Client: The target is 50S ribosomal protein L22 from a Chloroflexota bacterium: MKAISKNIGISSKKLKPYIDLVRDKNINEALVLLKYQKSPAAFEIHKTIESAIANAKDLLIPGLENLKINEIYANQGTTLKRWRAAARGRPGTFNHPTSHIVVKLSE

The starting design is an 86-residue minibinder: MDREIKDAKRLKKELENASPDEFSDIIINVLVLGFRFLYNNNDDPEYRRLLLKLMRKVLSRKPHSPLQAEMKKDLRKVYRKIKAAQ

Structure prediction before any mutation:
């Protein structure tokens, strides 16, 4: 059971502490740990986990409560503005890092 | 198992002297113990009894904020699941 959140406007570096917080945990523990974080990064990871659970439910997987986070990571996404930054020499106002969050659940 | 019993006893002691701010951390830590009991194949009846008693003590204390009320609502759900699991 898998979910991907694409083009999240948060760098993989900012996502990593929350990814590490929930790796290998039961989904219910993970969701509670993230729910009470006041961080956009935690919110996006929470949403991705909820999507993976919904996908497992659609596949009629029994024992959804017992699922755990088997694999979770963030890949760096595309930065649409790198050519403008290089051509203009101006710092960073058009460089918005994005990430893809991948969650895989198992029993 | 001794580690989980030690954690529960420590949290019970911390609850006795908890400030309003410290109560939030106690609720979260007890909630984590509840999830681990439900989903990590724990079936020790002595620990179950200790954990349920601790949960009742946390639930009996009034929340000091809307956030704590929400945390207690989540804890009440887990408490009910542990009681129903026989």
């Amino acid at each position: 059971m898998k979910a991907i959140s694409k083009n999240i406007g948060i760098s993989s570096k900012k996502l990593k502490p929350y990814i590490d917080l929930v790796r290998d945990k039961n989904i219910n523990e993970a969701l509670v740990l993230l729910k009470y974080q006041k961080s956009p990064a935690a919110f996006e990871i929470h949403k991705t986990i909820e999507s993976a659970i919904a996908n497992a439910k659609d596949l009629l997987i029994p024992g959804l409560e017992n699922l755990k986070i088997n694999e979770i990571y963030a890949n760096q996404g595309t930065t649409l503005k790198r050519w403008r930054a290089a051509a203009r020499g101006r710092p960073g106002t058009f460089n918005h890092p994005t990430s893809h969050i991948v969650v895989k659940l198992s029993e | 198992m001794d580690r989980e019993i030690k954690d529960a006893k420590r949290l019970k002691k911390e609850l006795e002297n908890a400030s309003p701010d410290e109560f939030s951390d106690i609720i979260i830590n007890v909630l984590v113990l509840g999830f681990r009991f439900l989903y990590n194949n724990n079936d020790d009846p002595e620990y179950r009894r200790l954990l349920l008693k601790l949960m009742r003590k946390v639930l009996s204390r009034k929340p000091h904020s809307p956030l704590q009320a929400e945390m207690k609502k989540d804890l009440r759900k887990v408490y009910r699941k542990i009681k129903a699991a026989q």

Where do they meet?

Consultant: The target offers Asn28, Glu29, Val32, Leu33, Lys35, Glu65 and Asn66 in helices, Lys25 and Asn26 in a strand, and Tyr36 in a loop. The binder faces them with helices 2 and 4. All structures and outcomes here are computed, with nothing measured in the laboratory.

Client: What does F35Y/K81E do to the starting design?

Consultant: It is predicted to be harmful. The binder's Phe35, in helix 2, rests against target Asn28, Glu29 and Val32, while Lys81, in helix 4, only grazes target Glu65. The variant has no reliable placement. An acid near Glu65 could be repelled, or the new hydroxyl could crowd the interface.

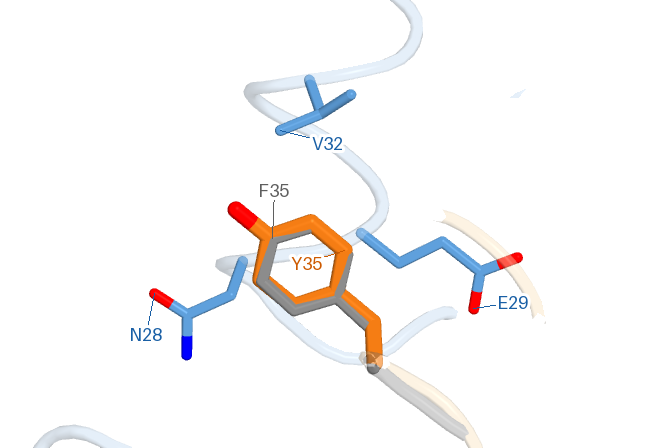
F35Y overlaid on the earlier pose near target Asn28, Glu29 and Val32, with the old side chain gray, the new one orange and target residues blue. The close-ups each come from a single predicted structure, whose polar contacts are dashed; the text counts only contacts that most of the models share.

Client: And R36K/E70L?

Consultant: The modelled interaction gets much weaker. Binder Arg36 forms a salt bridge with target Glu29, and binder Glu70 forms one with target Lys35 while hydrogen-bonding to target Tyr36 through the backbone. Lysine keeps the positive charge with less reach, and leucine cannot pair with Lys35. No convincing pose remains.

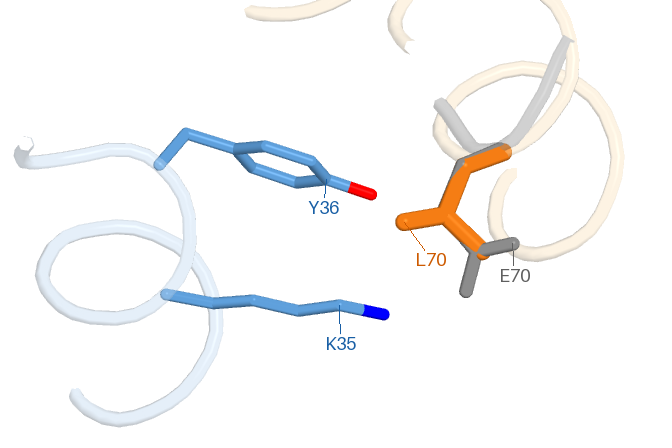
E70L overlaid on the earlier pose, with target Lys35 and Tyr36.

Client: How does I28R/K81P fare?

Consultant: It ranks far worse, and its docking is uncertain. Binder Ile28, in helix 2, lies against target Tyr36. Arginine puts a charge into that hydrophobic contact, while proline could disrupt helix 4, so either mutation might be responsible.

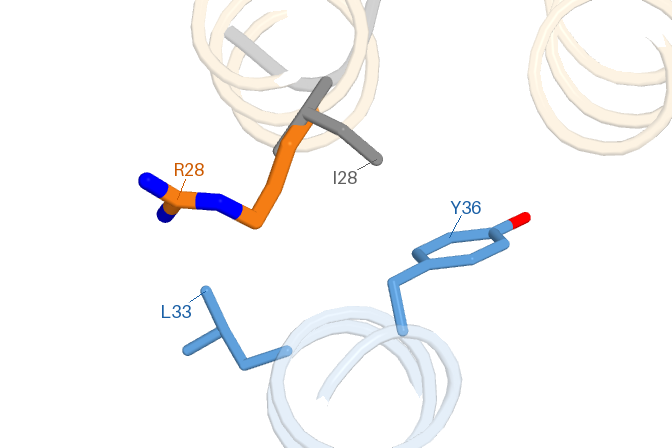
I28R beside target Leu33 and Tyr36.

Client: What about I5V/L31V?

Consultant: This pair is predicted to be helpful and becomes the best design so far. Binder position 5, in helix 1, makes no lasting target contact with either side chain. In helix 2, Val31 touches target Val32 just as Leu31 does. The shorter side chain may fit more comfortably, but the contacts don't explain the gain.

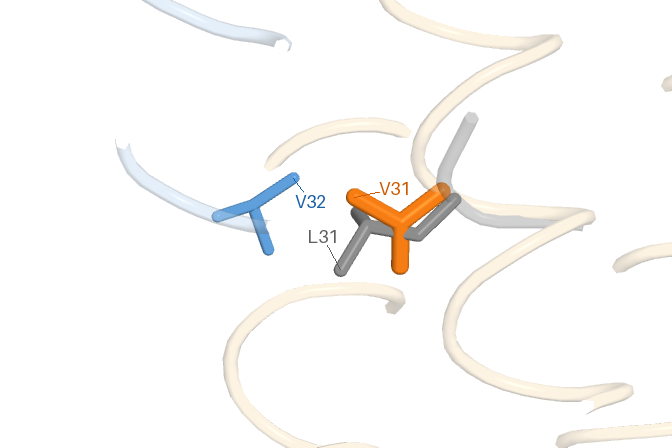
L31V next to target Val32.

Client: With those carried forward, what does V32F/M71W do?

Consultant: It is expected to reduce affinity sharply. The binder's Val32 sits against target Glu29 and Leu33, and its Met71, in helix 4, against target Tyr36. Both become large, rigid aromatics, and the complex loses a dependable arrangement, perhaps because there is too little room for one or both.

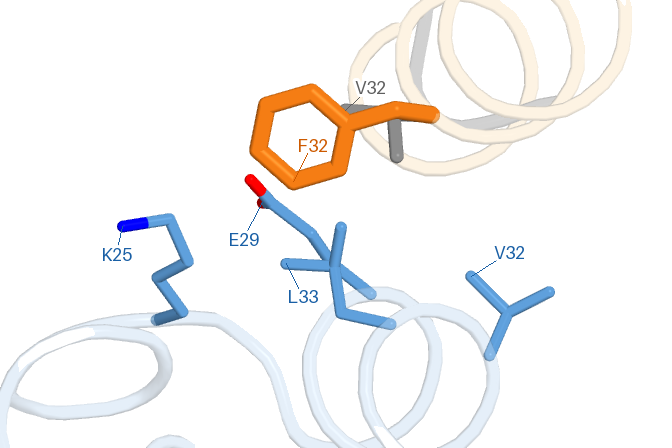
V32F overlaid on the earlier pose, with target Lys25, Glu29, Val32 and Leu33.

Client: And R36Y/L67K?

Consultant: That variant ranks far worse, with no trustworthy pose. Tyrosine cannot replace binder Arg36's salt bridge to target Glu29, and lysine brings a charge to where Leu67, in helix 4, lies against target Tyr36. Both helices plausibly lose some grip.

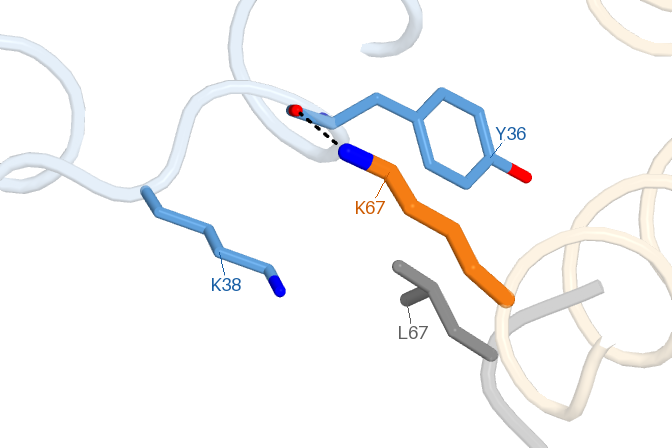
L67K near target Tyr36 and Lys38.

Client: What happens with V32A/F35Y?

Consultant: The modelled interaction gets much stronger, making this the best design so far. Binder Ala32 keeps the contact with target Leu33 and gives up the one with Glu29. Binder Tyr35 now meets target Asn28 and Glu29, where Phe35 meets Asn28 and Val32. Binder Glu70 loses its backbone hydrogen bond to target Tyr36. Alanine may make room for the ring to lean toward polar neighbors that suit a hydroxyl. Since F35Y also appears in a variant that ranks worse, its value may depend on context.

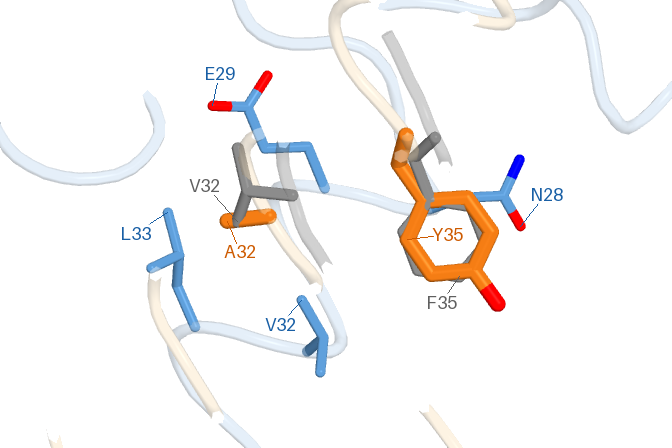
V32A/F35Y with target Asn28, Glu29, Val32 and Leu33.

Client: Building on that, how about E70I/D74V?

Consultant: It is predicted to be very harmful. Both binder acids, in helix 4, form salt bridges with target Lys35, and Asp74 also hydrogen-bonds to target Tyr36. Hydrophobic side chains can do neither job, which probably explains why the variant finds no settled position.

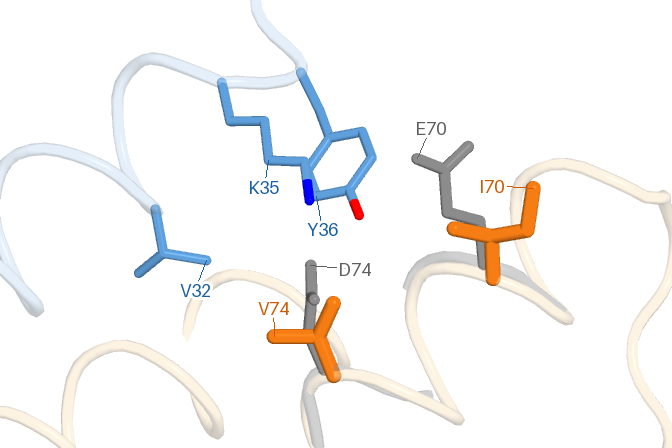
E70I/D74V overlaid on the earlier pose, with target Val32, Lys35 and Tyr36.

Client: What does E16P/N40E change?

Consultant: It is predicted to be harmless, but brings no gain and is not kept. Binder position 16, in helix 1, stays clear of the target. Asn40, in helix 2, has no persistent contact, whereas Glu40 brings a like charge near target Glu29. Binder Ala32 also picks up a contact with Glu29. Any repulsion seems small or offset.

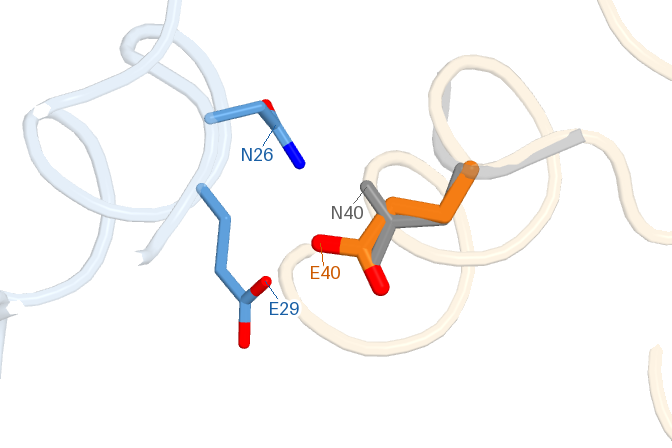
N40E near target Asn26 and Glu29.

Client: And E70M/D74N?

Consultant: This is predicted to diminish binding greatly, leaving no credible pose. Methionine has roughly glutamate's length, and asparagine has aspartate's shape and can still hydrogen-bond. Neither offers target Lys35 a negative charge, which suggests that shape alone is insufficient on this part of the binder.

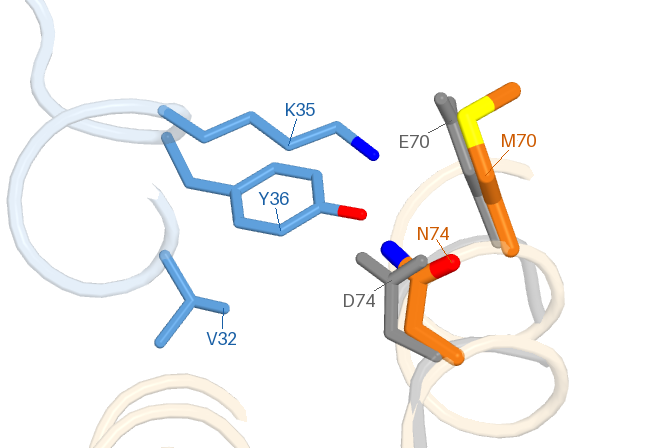
E70M/D74N overlaid on the earlier pose, with target Val32, Lys35 and Tyr36.

Client: How does R36Y/M71I compare?

Consultant: It ranks far worse. Binder Tyr36 still touches target Glu29, but without arginine's salt bridge, and Ile71 still touches target Tyr36 as methionine does. Binder Glu70 also loses its salt bridge to target Lys35. Keeping the surfaces in contact apparently cannot make up for the missing charge pairs.

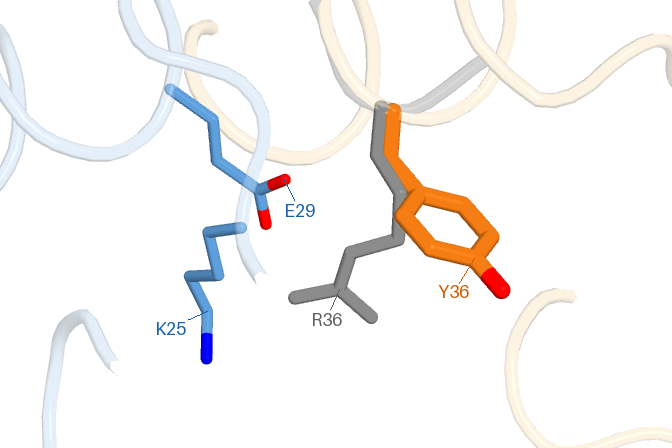
R36Y with target Lys25 and Glu29.

Client: What about V31M/Y39A?

Consultant: It is expected to reduce affinity. Binder Met31 reaches target Tyr36 as well as Val32. Binder Tyr39, in helix 2, covers target Asn26, Asn28 and Glu65, while alanine reaches only Asn26. Binder Ala32 and Tyr35 gain contacts with target Glu29 and Val32 respectively, but binder Glu70 loses both Lys35 and Tyr36. The longer methionine may be nudging helix 4 away.

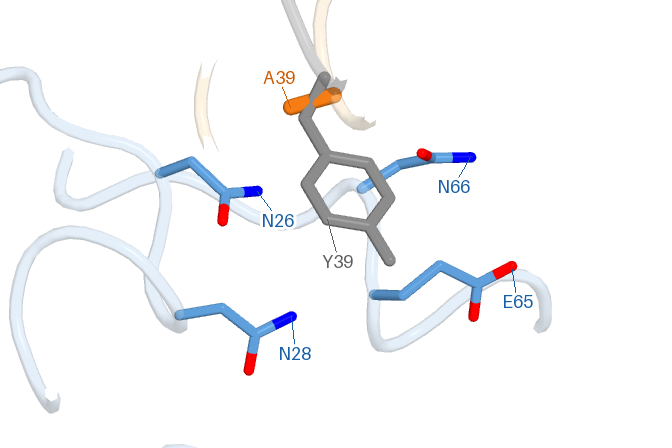
Y39A with target Asn26, Asn28, Glu65 and Asn66.

Client: And N29W/D74F?

Consultant: The modelled interaction weakens greatly, and the placement becomes doubtful. Binder Asn29, in helix 2, only brushes target Leu33, and tryptophan adds considerable bulk there. Phenylalanine at 74 can form neither the salt bridge to target Lys35 nor the hydrogen bond to Tyr36, a likely part of the cost.

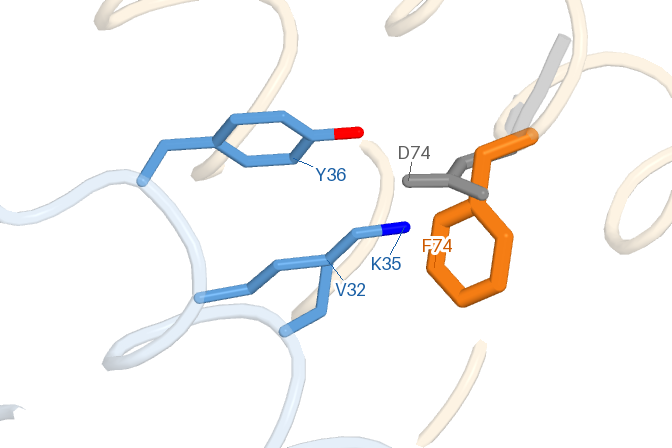
D74F overlaid on the earlier pose, with target Val32, Lys35 and Tyr36.

Client: What comes of A32Q/Y39F?

Consultant: It is predicted to be very harmful, with no reliable pose. Glutamine puts a longer, polar side chain where binder Ala32 meets target Leu33. Phenylalanine keeps Tyr39's ring but drops its hydroxyl near target Asn26, Asn28 and Glu65. Crowding at 32 would fit the V32F variant too, though neither isolates it.

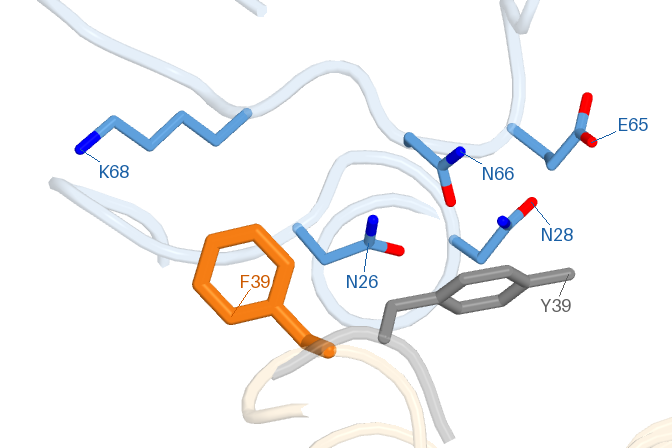
Y39F with target Asn26, Asn28, Glu65, Asn66 and Lys68.

Client: How about Y39A/S65D?

Consultant: Predicted binding is about unchanged, and the best design so far stays. Binder Ala39 again keeps only target Asn26, and binder position 65, in a loop, has no regular target contact before or after. Unless Asp65 compensates indirectly, the ring at 39 is dispensable, which points toward V31M as the trouble in V31M/Y39A.

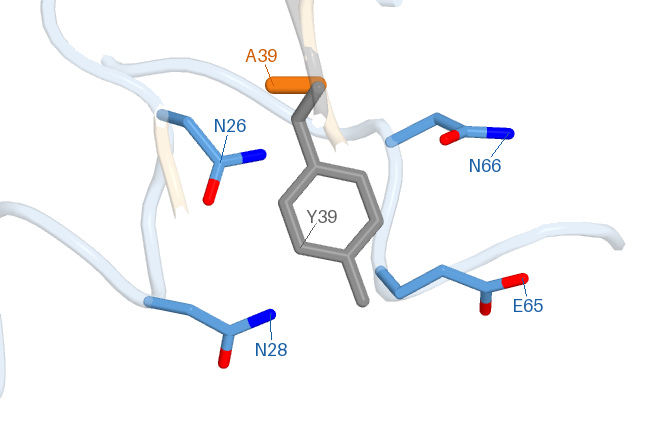
Y39A beside target Asn26, Asn28, Glu65 and Asn66.

Client: And M1S/Y47L?

Consultant: It is expected to enhance affinity and becomes the best design so far. Neither the binder's N-terminal residue nor position 47, in helix 3, holds a contact with the target in either form. An effect on the binder's own fold is possible, but the interface offers no explanation.

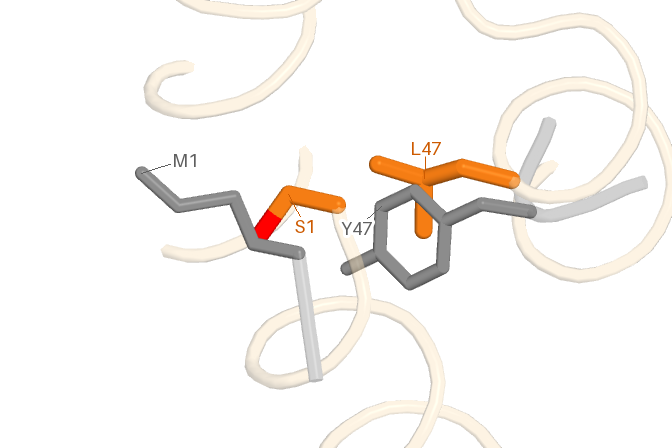
M1S/Y47L, with no target residue close enough to draw.

Client: On that background, what does R36K/M71K do?

Consultant: It ranks far worse and has no well-defined docking. Lysine at binder position 36 lacks the broad guanidinium group that arginine presents to target Glu29. Lysine at 71 replaces a hydrophobic contact with target Tyr36 and adds positive charge near target Lys35. Either could be costly.

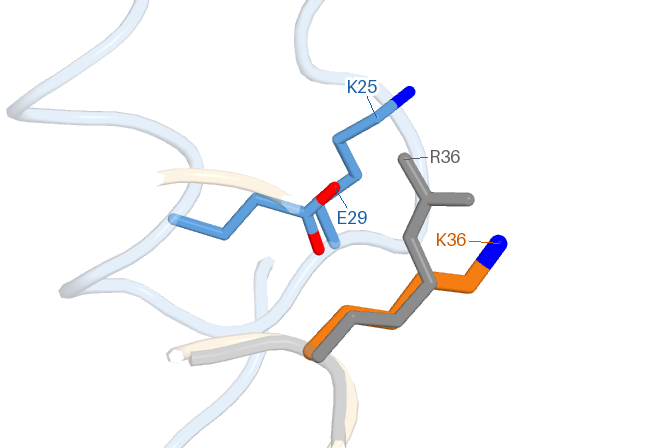
R36K overlaid on the earlier pose, with target Lys25 and Glu29.

Client: What about L67V/D74F?

Consultant: This is predicted to diminish binding severely, again without a dependable pose. Valine shortens binder Leu67, which leans on target Tyr36, and phenylalanine removes Asp74's polar links to Lys35 and Tyr36. Both mutations plausibly loosen helix 4's hold on the same patch.

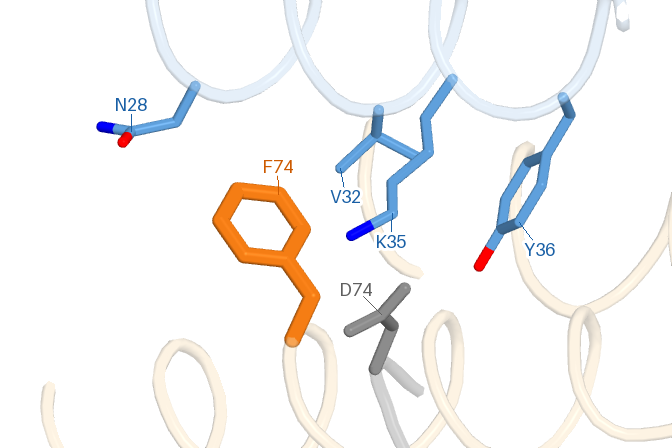
D74F with target Asn28, Val32, Lys35 and Tyr36.

Client: And D21E/L75A?

Consultant: The modelled interaction stays about the same, so the pair is not adopted. Binder positions 21, in helix 2, and 75, in helix 4, make no sustained target contact before or after. Binder Tyr35 gains a contact with target Val32, to no evident benefit.

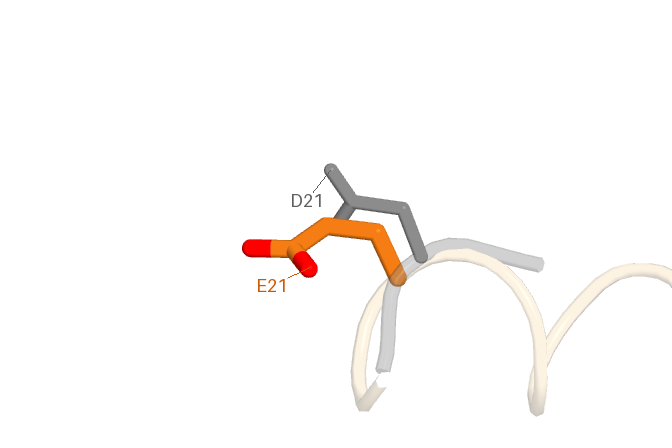
D21E, with no target residue near enough to show.

Client: Which design comes out best overall?

Consultant: The one carrying M1S/I5V/L31V/V32A/F35Y/Y47L, which ranks far better than the start and has a confidently predicted interface: SDREVKDAKRLKKELENASPDEFSDIIINVVALGYRFLYNNNDDPELRRLLLKLMRKVLSRKPHSPLQAEMKKDLRKVYRKIKAAQ

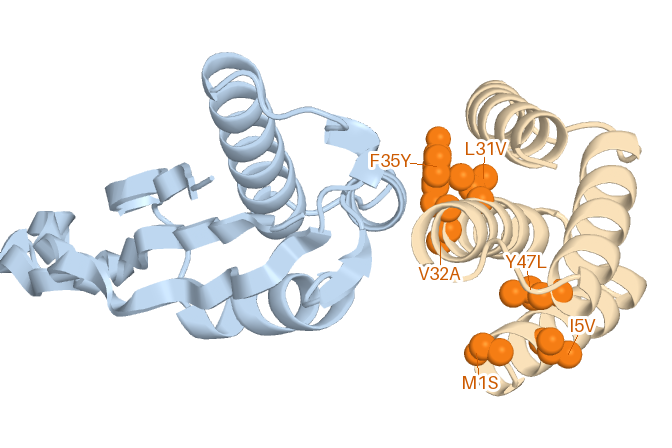
The whole final complex, with the target pale blue, the binder pale orange and side chains that differ from the start as orange spheres.

Client: So what does this target want from a binder?

Consultant: The predictions favor complementary charges on both helices: binder Arg36 against target Glu29, and binder Glu70 and Asp74 against target Lys35, with Asp74 also hydrogen-bonding to target Tyr36. They favor hydrophobic side chains around that tyrosine, supplied by binder Ile28, Leu67 and Met71. Where helix 2 meets target Val32 and Leu33, they prefer small residues, Val31 and Ala32, together with Tyr35 facing target Asn28 and Glu29. Binder Tyr39 covers the edge of the site but appears less important.

They argue against neutralizing the acids, replacing Arg36 even with lysine, placing positive charges around target Tyr36, and adding bulk at binder positions 31, 32 or 71. Because every variant pairs mutations, these preferences for individual positions remain inferences.